# Designing a minibinder for a MoaD/ThiS family protein

How does a small helical protein grip a surface where greasy side chains lie among charges of both signs? It has to cover the nonpolar patches while giving nearby polar groups partners to replace the water they lose. Our target, a MoaD/ThiS family protein from Bacteroidota, poses this problem across its strands and adjoining loops.

Target sequence: MKIHVYARLKDYFQPEFEVAGEHVRNTDELKALLLTLNDKAGEILSSCRFAVEEGFIDNEFKLNEYDTVVIIPPSSGG

Starting binder, 67 residues: QRLSELYEEIERELEKVRAKAAATGSEKAAEELEFFADFFHAVIDEDENEEALRRFLRLARAFLRRQ

Predicted starting complex, target first:
Amino acid sequence: MKIHVYARLKDYFQPEFEVAGEHVRNTDELKALLLTLNDKAGEILSSCRFAVEEGFIDNEFKLNEYDTVVIIPPSSGG
Amino acid sequence: QRLSELYEEIERELEKVRAKAAATGSEKAAEELEFFADFFHAVIDEDENEEALRRFLRLARAFLRRQ
């Protein structure tokens, strides 16, 4: 599973990287995996938005190990 | 330069996304608009990141194509 992160998330993760996505079935499980990679990312991850090639997704979306996931942090108010 | 054309294109597609979300009026469309607003800020913070600009356009166009 390939991950792209942007903006402030680059303070916590590489801009592009791969994770073992075999057991990552939704965005909650992805956030839990990412937190194991950097335990300081909990608050920013709680507010992030996620997308795949088809578009914006929520936790109801079923991820698979071949997905590319885009993670966008919340924008600050200016 | 091609990047300036991409920024102009992004602004046009974002306006279309805003219009479609407003016309749709659902909670899902509003959440999707928030995603695009956050992503727009992310791409303008990325200096000369053509990959991010093109990704924004692909996702915006996919949203606009959905019924």
């Amino acid at each position: 599973m390939k991950i792209h992160v942007y903006a402030r998330l680059k303070d916590y993760f590489q801009p592009e990287f791969e994770v073992a996505g075999e057991h990552v079935r939704n965005t909650d499980e992805l956030k839990a995996l990412l937190l194991t990679l950097n335990d300081k990312a909990g608050e920013i991850l709680s507010s992030c938005r996620f997308a795949v090639e088809e578009g914006f997704i929520d936790n109801e979306f079923k991820l698979n190990e071949y997905d590319t996931v885009v993670i966008i942090p919340p924008s600050s108010g200016g | 330069q091609r990047l300036s054309e991409l920024y102009e294109e992004i602004e046009r597609e974002l306006e279309k996304v805003r219009a479609k979300a407003a016309a749709t009026g659902s909670e899902k469309a509003a959440e999707e608009l928030e995603f695009f607003a956050d992503f727009f800020h992310a791409v303008i913070d990325e200096d000369e990141n053509e990959e991010a600009l093109r990704r924004f356009l692909r996702l915006a166009r996919a949203f606009l194509r959905r019924q």

The binder faces the target with its second and third helices. Each variant is made from the best design so far, called the reference, and compared with it. All structures and outcomes here are computed from models of the interface, not measured.

## Glu32→Ile/Arg55→Ile

Binder Glu32, in helix 2, rests against target Phe56. Binder Arg55, in helix 3, lies across target His4, Tyr6 and Val70 and hydrogen-bonds to the first two. With both changed to isoleucine, predicted affinity falls sharply.

Ile32 still meets Phe56, but Ile55 reaches only His4. The lost hydrogen bonds are a likely cost, though either substitution could contribute.

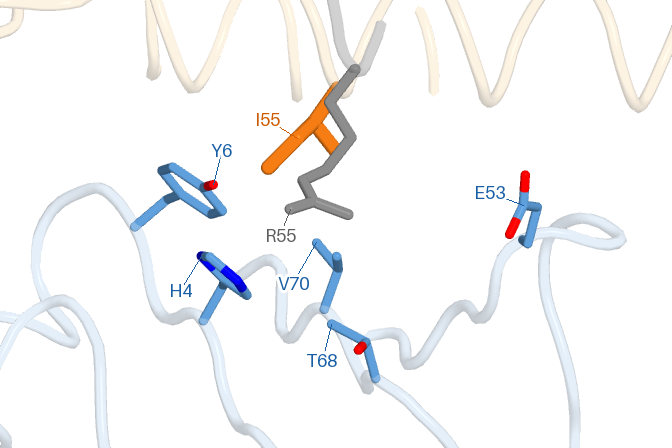
Arg55→Ile, with the old side chain in gray, the new in orange, and target residues including His4, Tyr6 and Val70 in blue. Dashes in these pictures mark polar contacts in a single prediction; only those that persist from model to model count as bonds in the text.

## Phe39→Arg/Ala42→Gly

In binder helix 2, Phe39 sits against target Tyr6 and Ile72, while Ala42 grazes target Tyr6 and Ala7. This variant ranks far lower than the reference.

It cannot be placed reliably on the target. A charge on a nonpolar patch and a helix-loosening glycine are both plausible liabilities.

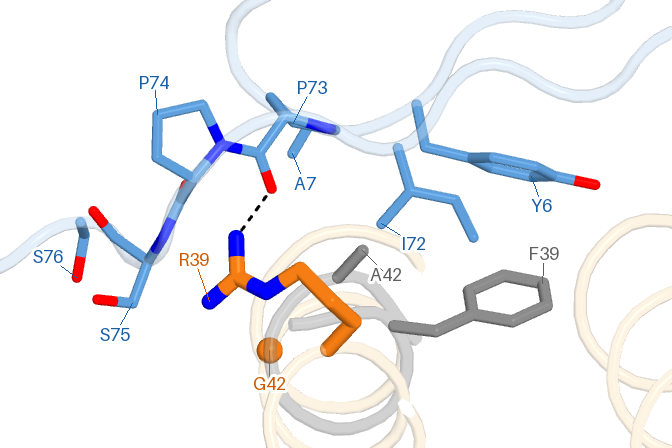
Phe39→Arg/Ala42→Gly beside target Tyr6, Ala7 and Ile72.

## Asp38→Tyr/Asn49→Pro

Binder Asp38, in helix 2, forms a salt bridge with target Arg49, touches Pro74 and hydrogen-bonds to the Ser75 backbone. The binder's loop residue Asn49 has no lasting contact. Together, the substitutions are predicted to be severely damaging.

Tyr38 lies against Pro74 and Ser75 without either polar interaction, and binder Glu34 also loses its bridge to Arg49. Stripping that arginine of its partners probably hurts, although proline may separately strain the loop.

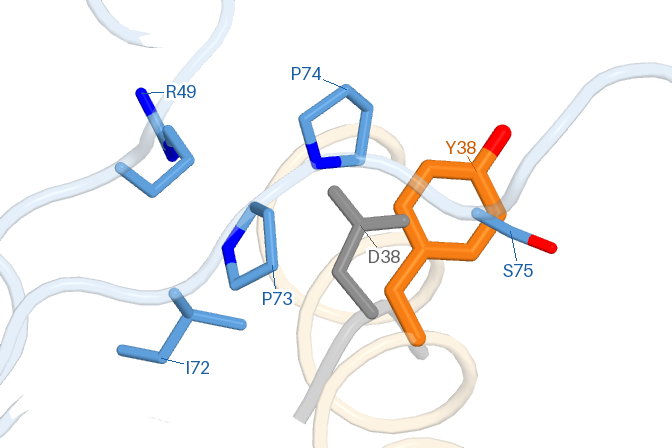
Asp38→Tyr with target Arg49, Pro74 and Ser75.

## Phe35→Tyr/Arg66→Ala

Phe35, in binder helix 2, nestles among target Arg49, Ala51, Phe56 and Ile72. Near the binder's end, Arg66 hydrogen-bonds to the backbone of target Glu54. Predicted binding is greatly reduced when both are replaced.

The binder shifts, with Tyr35 hydrogen-bonding to the target's Pro73 backbone and touching Pro74 and Ser75. Ala66 holds no contact. The new hydroxyl may favor a different position, the lost arginine may release an anchor, or both.

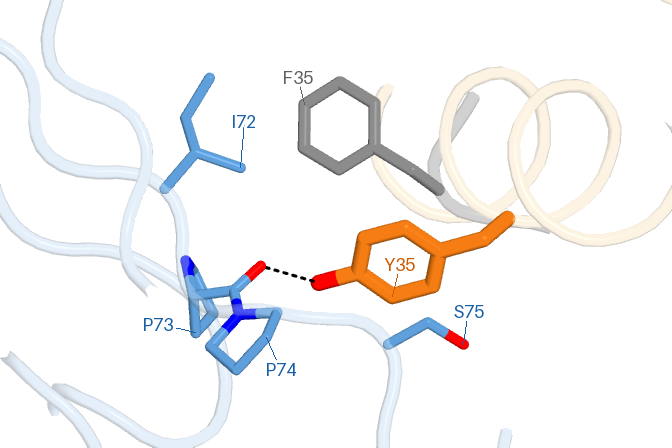
Phe35→Tyr near target Pro73, Pro74 and Ser75, with the old binder laid onto the new pose.

## Glu46→Trp

From a binder loop, Glu46 touches target Tyr6, hydrogen-bonds to the Ala7 backbone and pairs with Lys10. Predicted affinity is lower with tryptophan here.

Trp46 leans on target Ala7 and Arg8, while binder Asp47 takes over the glutamate's contacts and binder Glu51 loses its hydrogen bond to Tyr6. The rearrangement suggests that this corner suits an acid, and that recruiting a neighbor compensates incompletely.

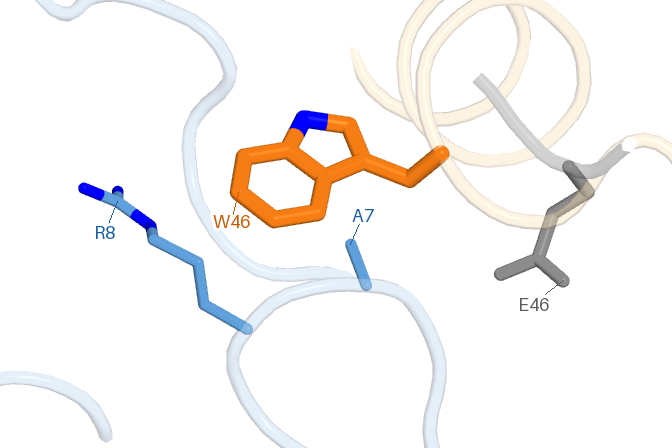
Glu46→Trp beside target Ala7 and Arg8, with the old binder superimposed on the new pose.

## Arg55→Asn

This substitution shortens the binder side chain that spans target His4, Tyr6 and Val70. Predicted affinity falls steeply.

No dependable bound arrangement emerges. Asparagine can form hydrogen bonds, but it probably lacks the reach to make arginine's while also covering the valine.

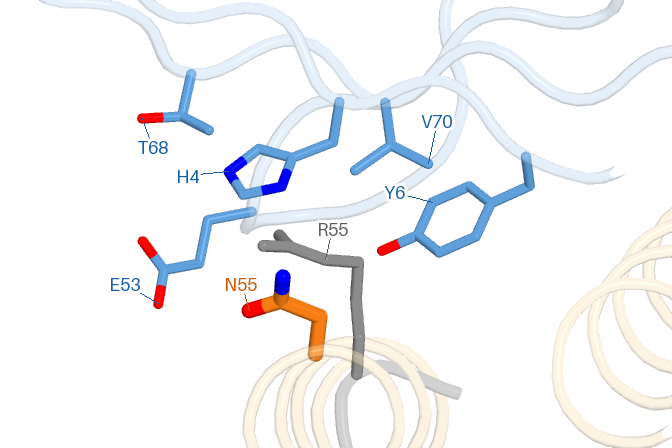
Arg55→Asn facing target His4, Tyr6 and Val70.

## Glu32→Leu

Binder Glu32, which lies against target Phe56, now changes alone. The variant ranks lower.

Leu32 meets target Ile57 instead, the binder shifts, and its Glu31 and Phe35 both leave Phe56. Leucine is a natural partner for an aromatic ring, but here it appears to encourage a less favorable placement.

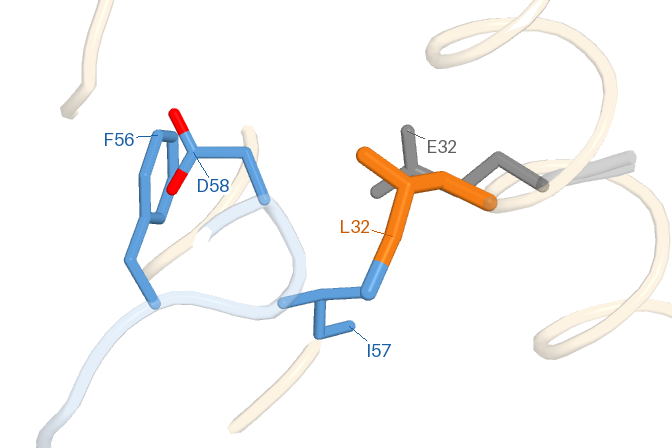
Glu32→Leu with target Phe56, Ile57 and Asp58.

## Phe35→Gly

Glycine removes the entire binder side chain that contacts target Arg49, Ala51, Phe56 and Ile72. Predicted affinity rises, and this variant becomes the reference.

Gly35 only skims Arg49 and Phe56. Binder Phe36 now meets Phe56 in place of Glu31 and Glu32, and binder Leu59 gains contact with target Ala51. Removing the ring may let these neighbors settle more comfortably, so a side chain with many contacts is not necessarily helping.

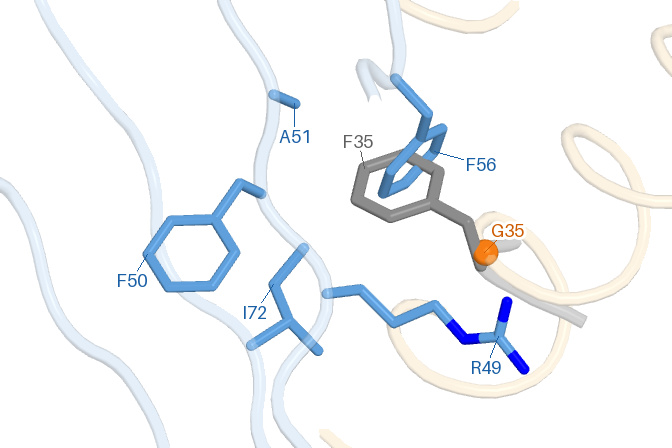
Phe35→Gly among target Arg49, Ala51, Phe56 and Ile72.

## Gly35→His/Leu59→Arg

In the new reference, binder Gly35 brushes target Arg49 and Phe56, and Leu59 in helix 3 covers target Ala51 and Gly55. Replacing both greatly reduces predicted binding.

The binder's placement becomes uncertain. Histidine may bring back crowding, while arginine puts a long, charged group where a compact nonpolar one fitted.

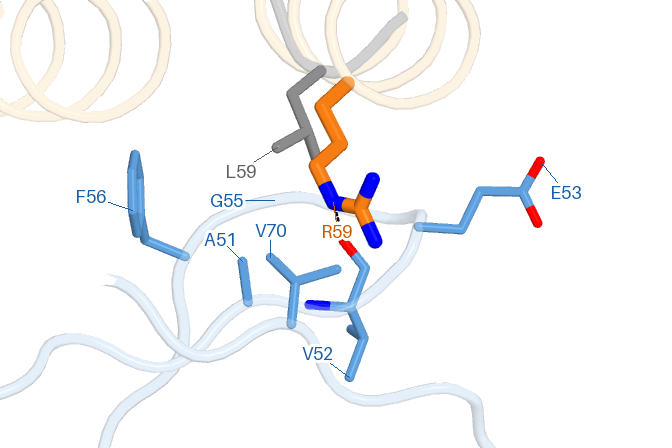
Leu59→Arg near target Ala51, Glu53 and Gly55.

## Glu46→Asp/Phe63→Ser

In this reference, binder Glu46 makes only glancing contact with target Ala7, and Phe63 in helix 3 has no consistent target partner. Predicted affinity is lower for the pair.

Asp46 gains a salt bridge to target Lys10, but binder Glu51 comes near the like charge of target Glu16. That repulsion could matter, as could lost support within the binder when Phe63 shrinks.

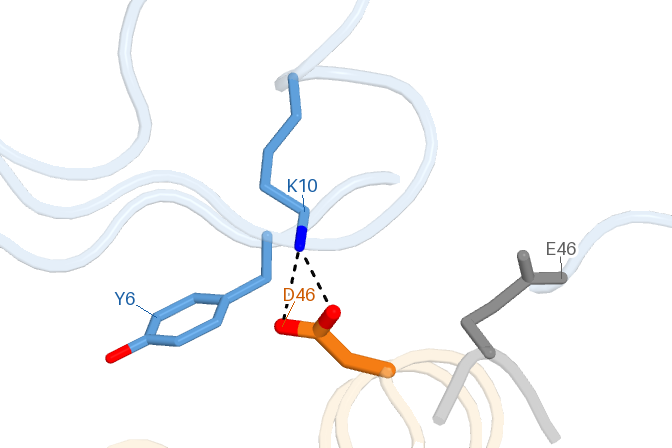
Glu46→Asp beside target Tyr6 and Lys10, with the old binder aligned to the new pose.

## Phe39→Trp

Binder Phe39, seated against target Tyr6 and Ile72, gives way to a larger aromatic. The substitution is predicted to be highly damaging.

Trp39 keeps Ile72 but leaves Tyr6, reaching target Arg49, Phe56 and Pro74 and hydrogen-bonding to the Pro73 backbone. The indole seems too large for the original seat, and its new contacts apparently cannot compensate.

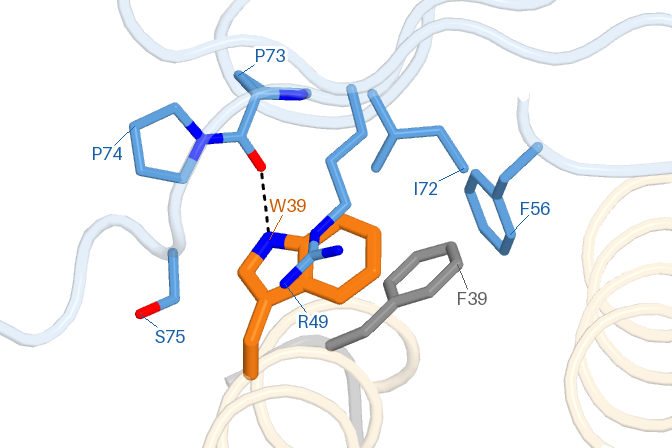
Phe39→Trp among target Arg49, Phe56, Ile72 and Pro73, with the old binder laid onto the new pose.

## Arg66→Gln

Binder Arg66, which hydrogen-bonds to the backbone of target Glu54, becomes shorter and neutral. The variant ranks much lower.

Gln66 finds no lasting partner. Farther away, binder Glu34 loses its bridge to target Arg49, and Asp38 lets go of target Pro74 and Ser75. This suggests that Arg66 helps position the whole binder.

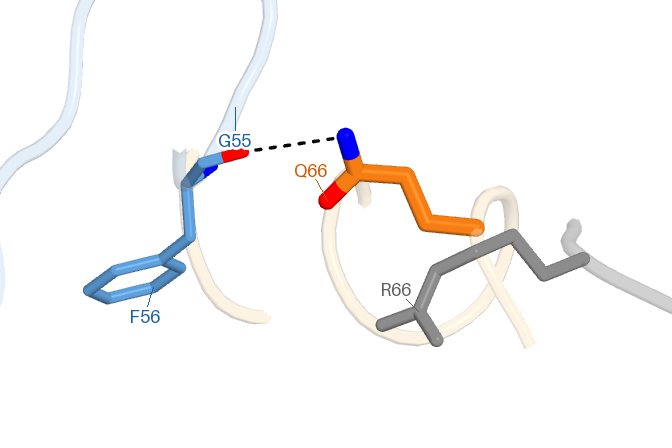
Arg66→Gln near target Gly55 and Phe56, with the old binder superimposed on the new pose.

## Glu48→Asn/Ala52→Asn

The binder's loop residue Glu48 has no regular target contact, while Ala52 in helix 3 abuts target Tyr6. With asparagine at both positions, predicted affinity falls.

Asn48 stays unengaged. Asn52 touches and hydrogen-bonds to Tyr6, but binder Glu51 loses its own bond to that residue and approaches target Glu16. The exchange may be a poor one, even though binder Asp47 picks up target Tyr6 and Lys10.

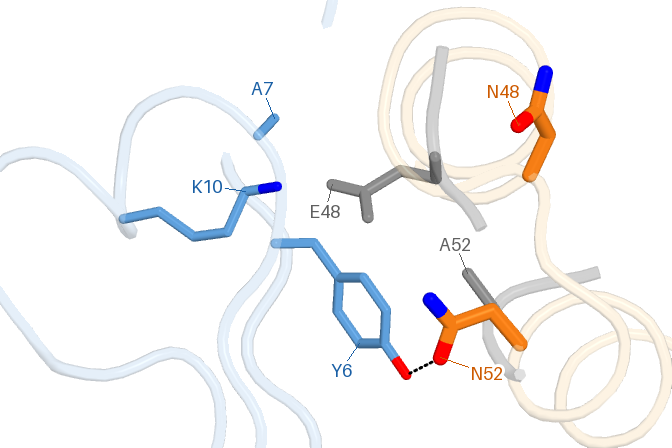
Glu48→Asn/Ala52→Asn with target Tyr6, Ala7 and Lys10.

## Glu34→Trp/Phe36→Ile

On binder helix 2, Glu34 pairs with target Arg49 and Phe36 rests on target Phe56. Predicted binding is strongly reduced in this variant.

Trp34 hardly reaches Arg49, while Ile36 keeps Phe56. Binder Phe39 gains target Val70, but Leu59 leaves target Ala51 and Glu51 loses its hydrogen bond to target Tyr6. Both the missing salt bridge and the altered packing could be responsible.

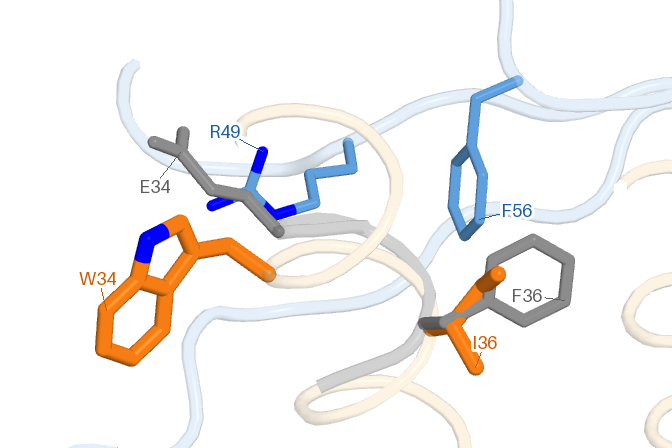
Glu34→Trp/Phe36→Ile facing target Arg49 and Phe56.

## Glu31→Arg/Glu32→Asp

At the interface's edge, binder helix 2 grazes target Arg49 with Glu31 and target Phe56 with Glu32. With one charge reversed and the other side chain shortened, predicted affinity is higher. Both substitutions join Gly35 in the new reference.

Arg31 and Asp32 make the same faint contacts as their predecessors, so contacts do not explain the gain. A better charge balance on this acidic helix is one possibility, and neither substitution can be credited alone.

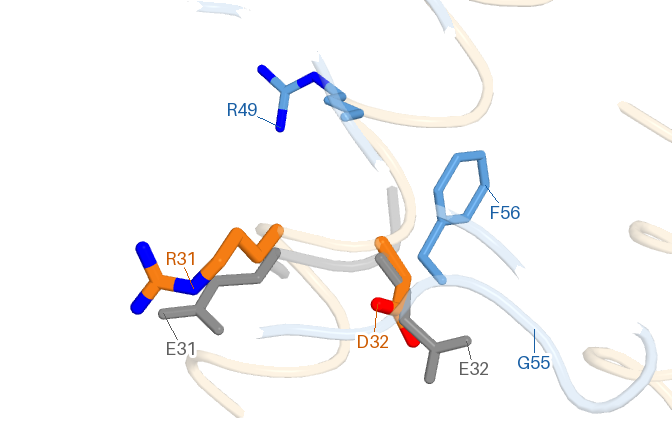
Glu31→Arg/Glu32→Asp near target Arg49, Gly55 and Phe56.

## Ile44→Leu/Glu46→Asp

Binder Ile44, in helix 2, makes no persistent target contact. In the current reference, Glu46 bonds to the target's Ala7 backbone and pairs with Lys10. Predicted binding is essentially unchanged, and the reference stays.

Leu44 remains out of contact and Asp46 keeps both interactions, so the shorter acid seems to have enough reach.

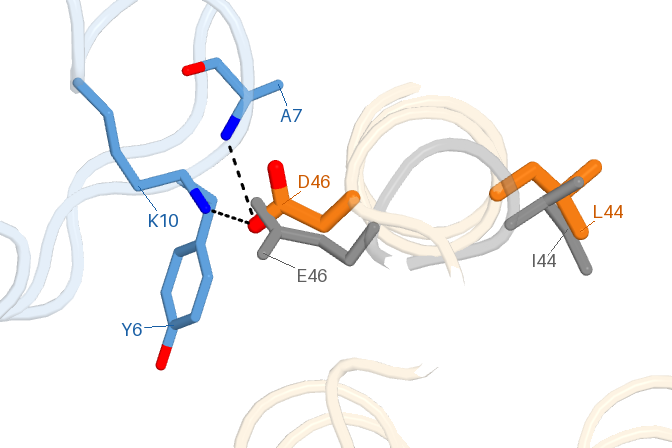
Ile44→Leu/Glu46→Asp with target Tyr6, Ala7 and Lys10.

## Glu46→Asp

Binder Glu46, the partner of target Ala7 and Lys10, is now shortened alone. The substitution is predicted to be tolerated, ranking about level with the reference, and is not carried forward.

Asp46 keeps the salt bridge without the backbone hydrogen bond, suggesting that charge matters more than length. It also points to Phe63→Ser as the liability in the earlier pair, although the reference has since changed.

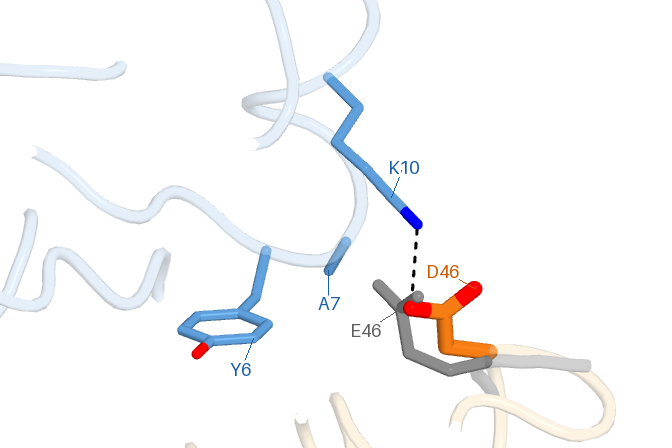
Glu46→Asp alone beside target Tyr6, Ala7 and Lys10.

## Glu31→Arg/Glu32→Asp/Phe35→Gly

The best design overall carries these three substitutions. It ranks higher than the start, and its interface is confidently predicted.

Final sequence: QRLSELYEEIERELEKVRAKAAATGSEKAARDLEGFADFFHAVIDEDENEEALRRFLRLARAFLRRQ

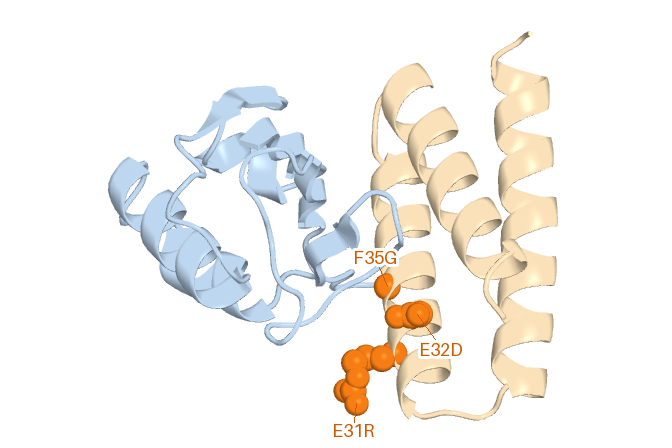
The final complex, with the target in pale blue, the binder in pale orange and the side chains that differ from the start as orange spheres.

## What this target wants from a binder

The predictions favor a closely fitted nonpolar center: binder Phe39 on target Tyr6 and Ile72, Phe36 on target Phe56, and Leu59 on target Ala51 and Gly55. Small residues have a place too, with glycine preferred to phenylalanine at binder position 35 and Ala52 lying against target Tyr6.

Around that center, they favor well-matched polar groups. Binder Arg55 spans target His4, Tyr6 and Val70, with binder Glu51 also bonding to Tyr6. Acids at binder positions 34 and 38 pair with target Arg49, and either acid at 46 serves target Lys10. Binder Arg66 is worth keeping, although it is not among the final model's steady contacts, as is the Arg31/Asp32 pair at the rim.

The models argue against enlarging binder Phe39, shortening Arg55 or Arg66, and trading the interface acids for hydrophobic side chains. Variants that put arginine into the nonpolar center also rank far lower, though each carries a second substitution. On this surface, predicted affinity seems to depend more on how the helices sit together against the target than on how much any one side chain touches.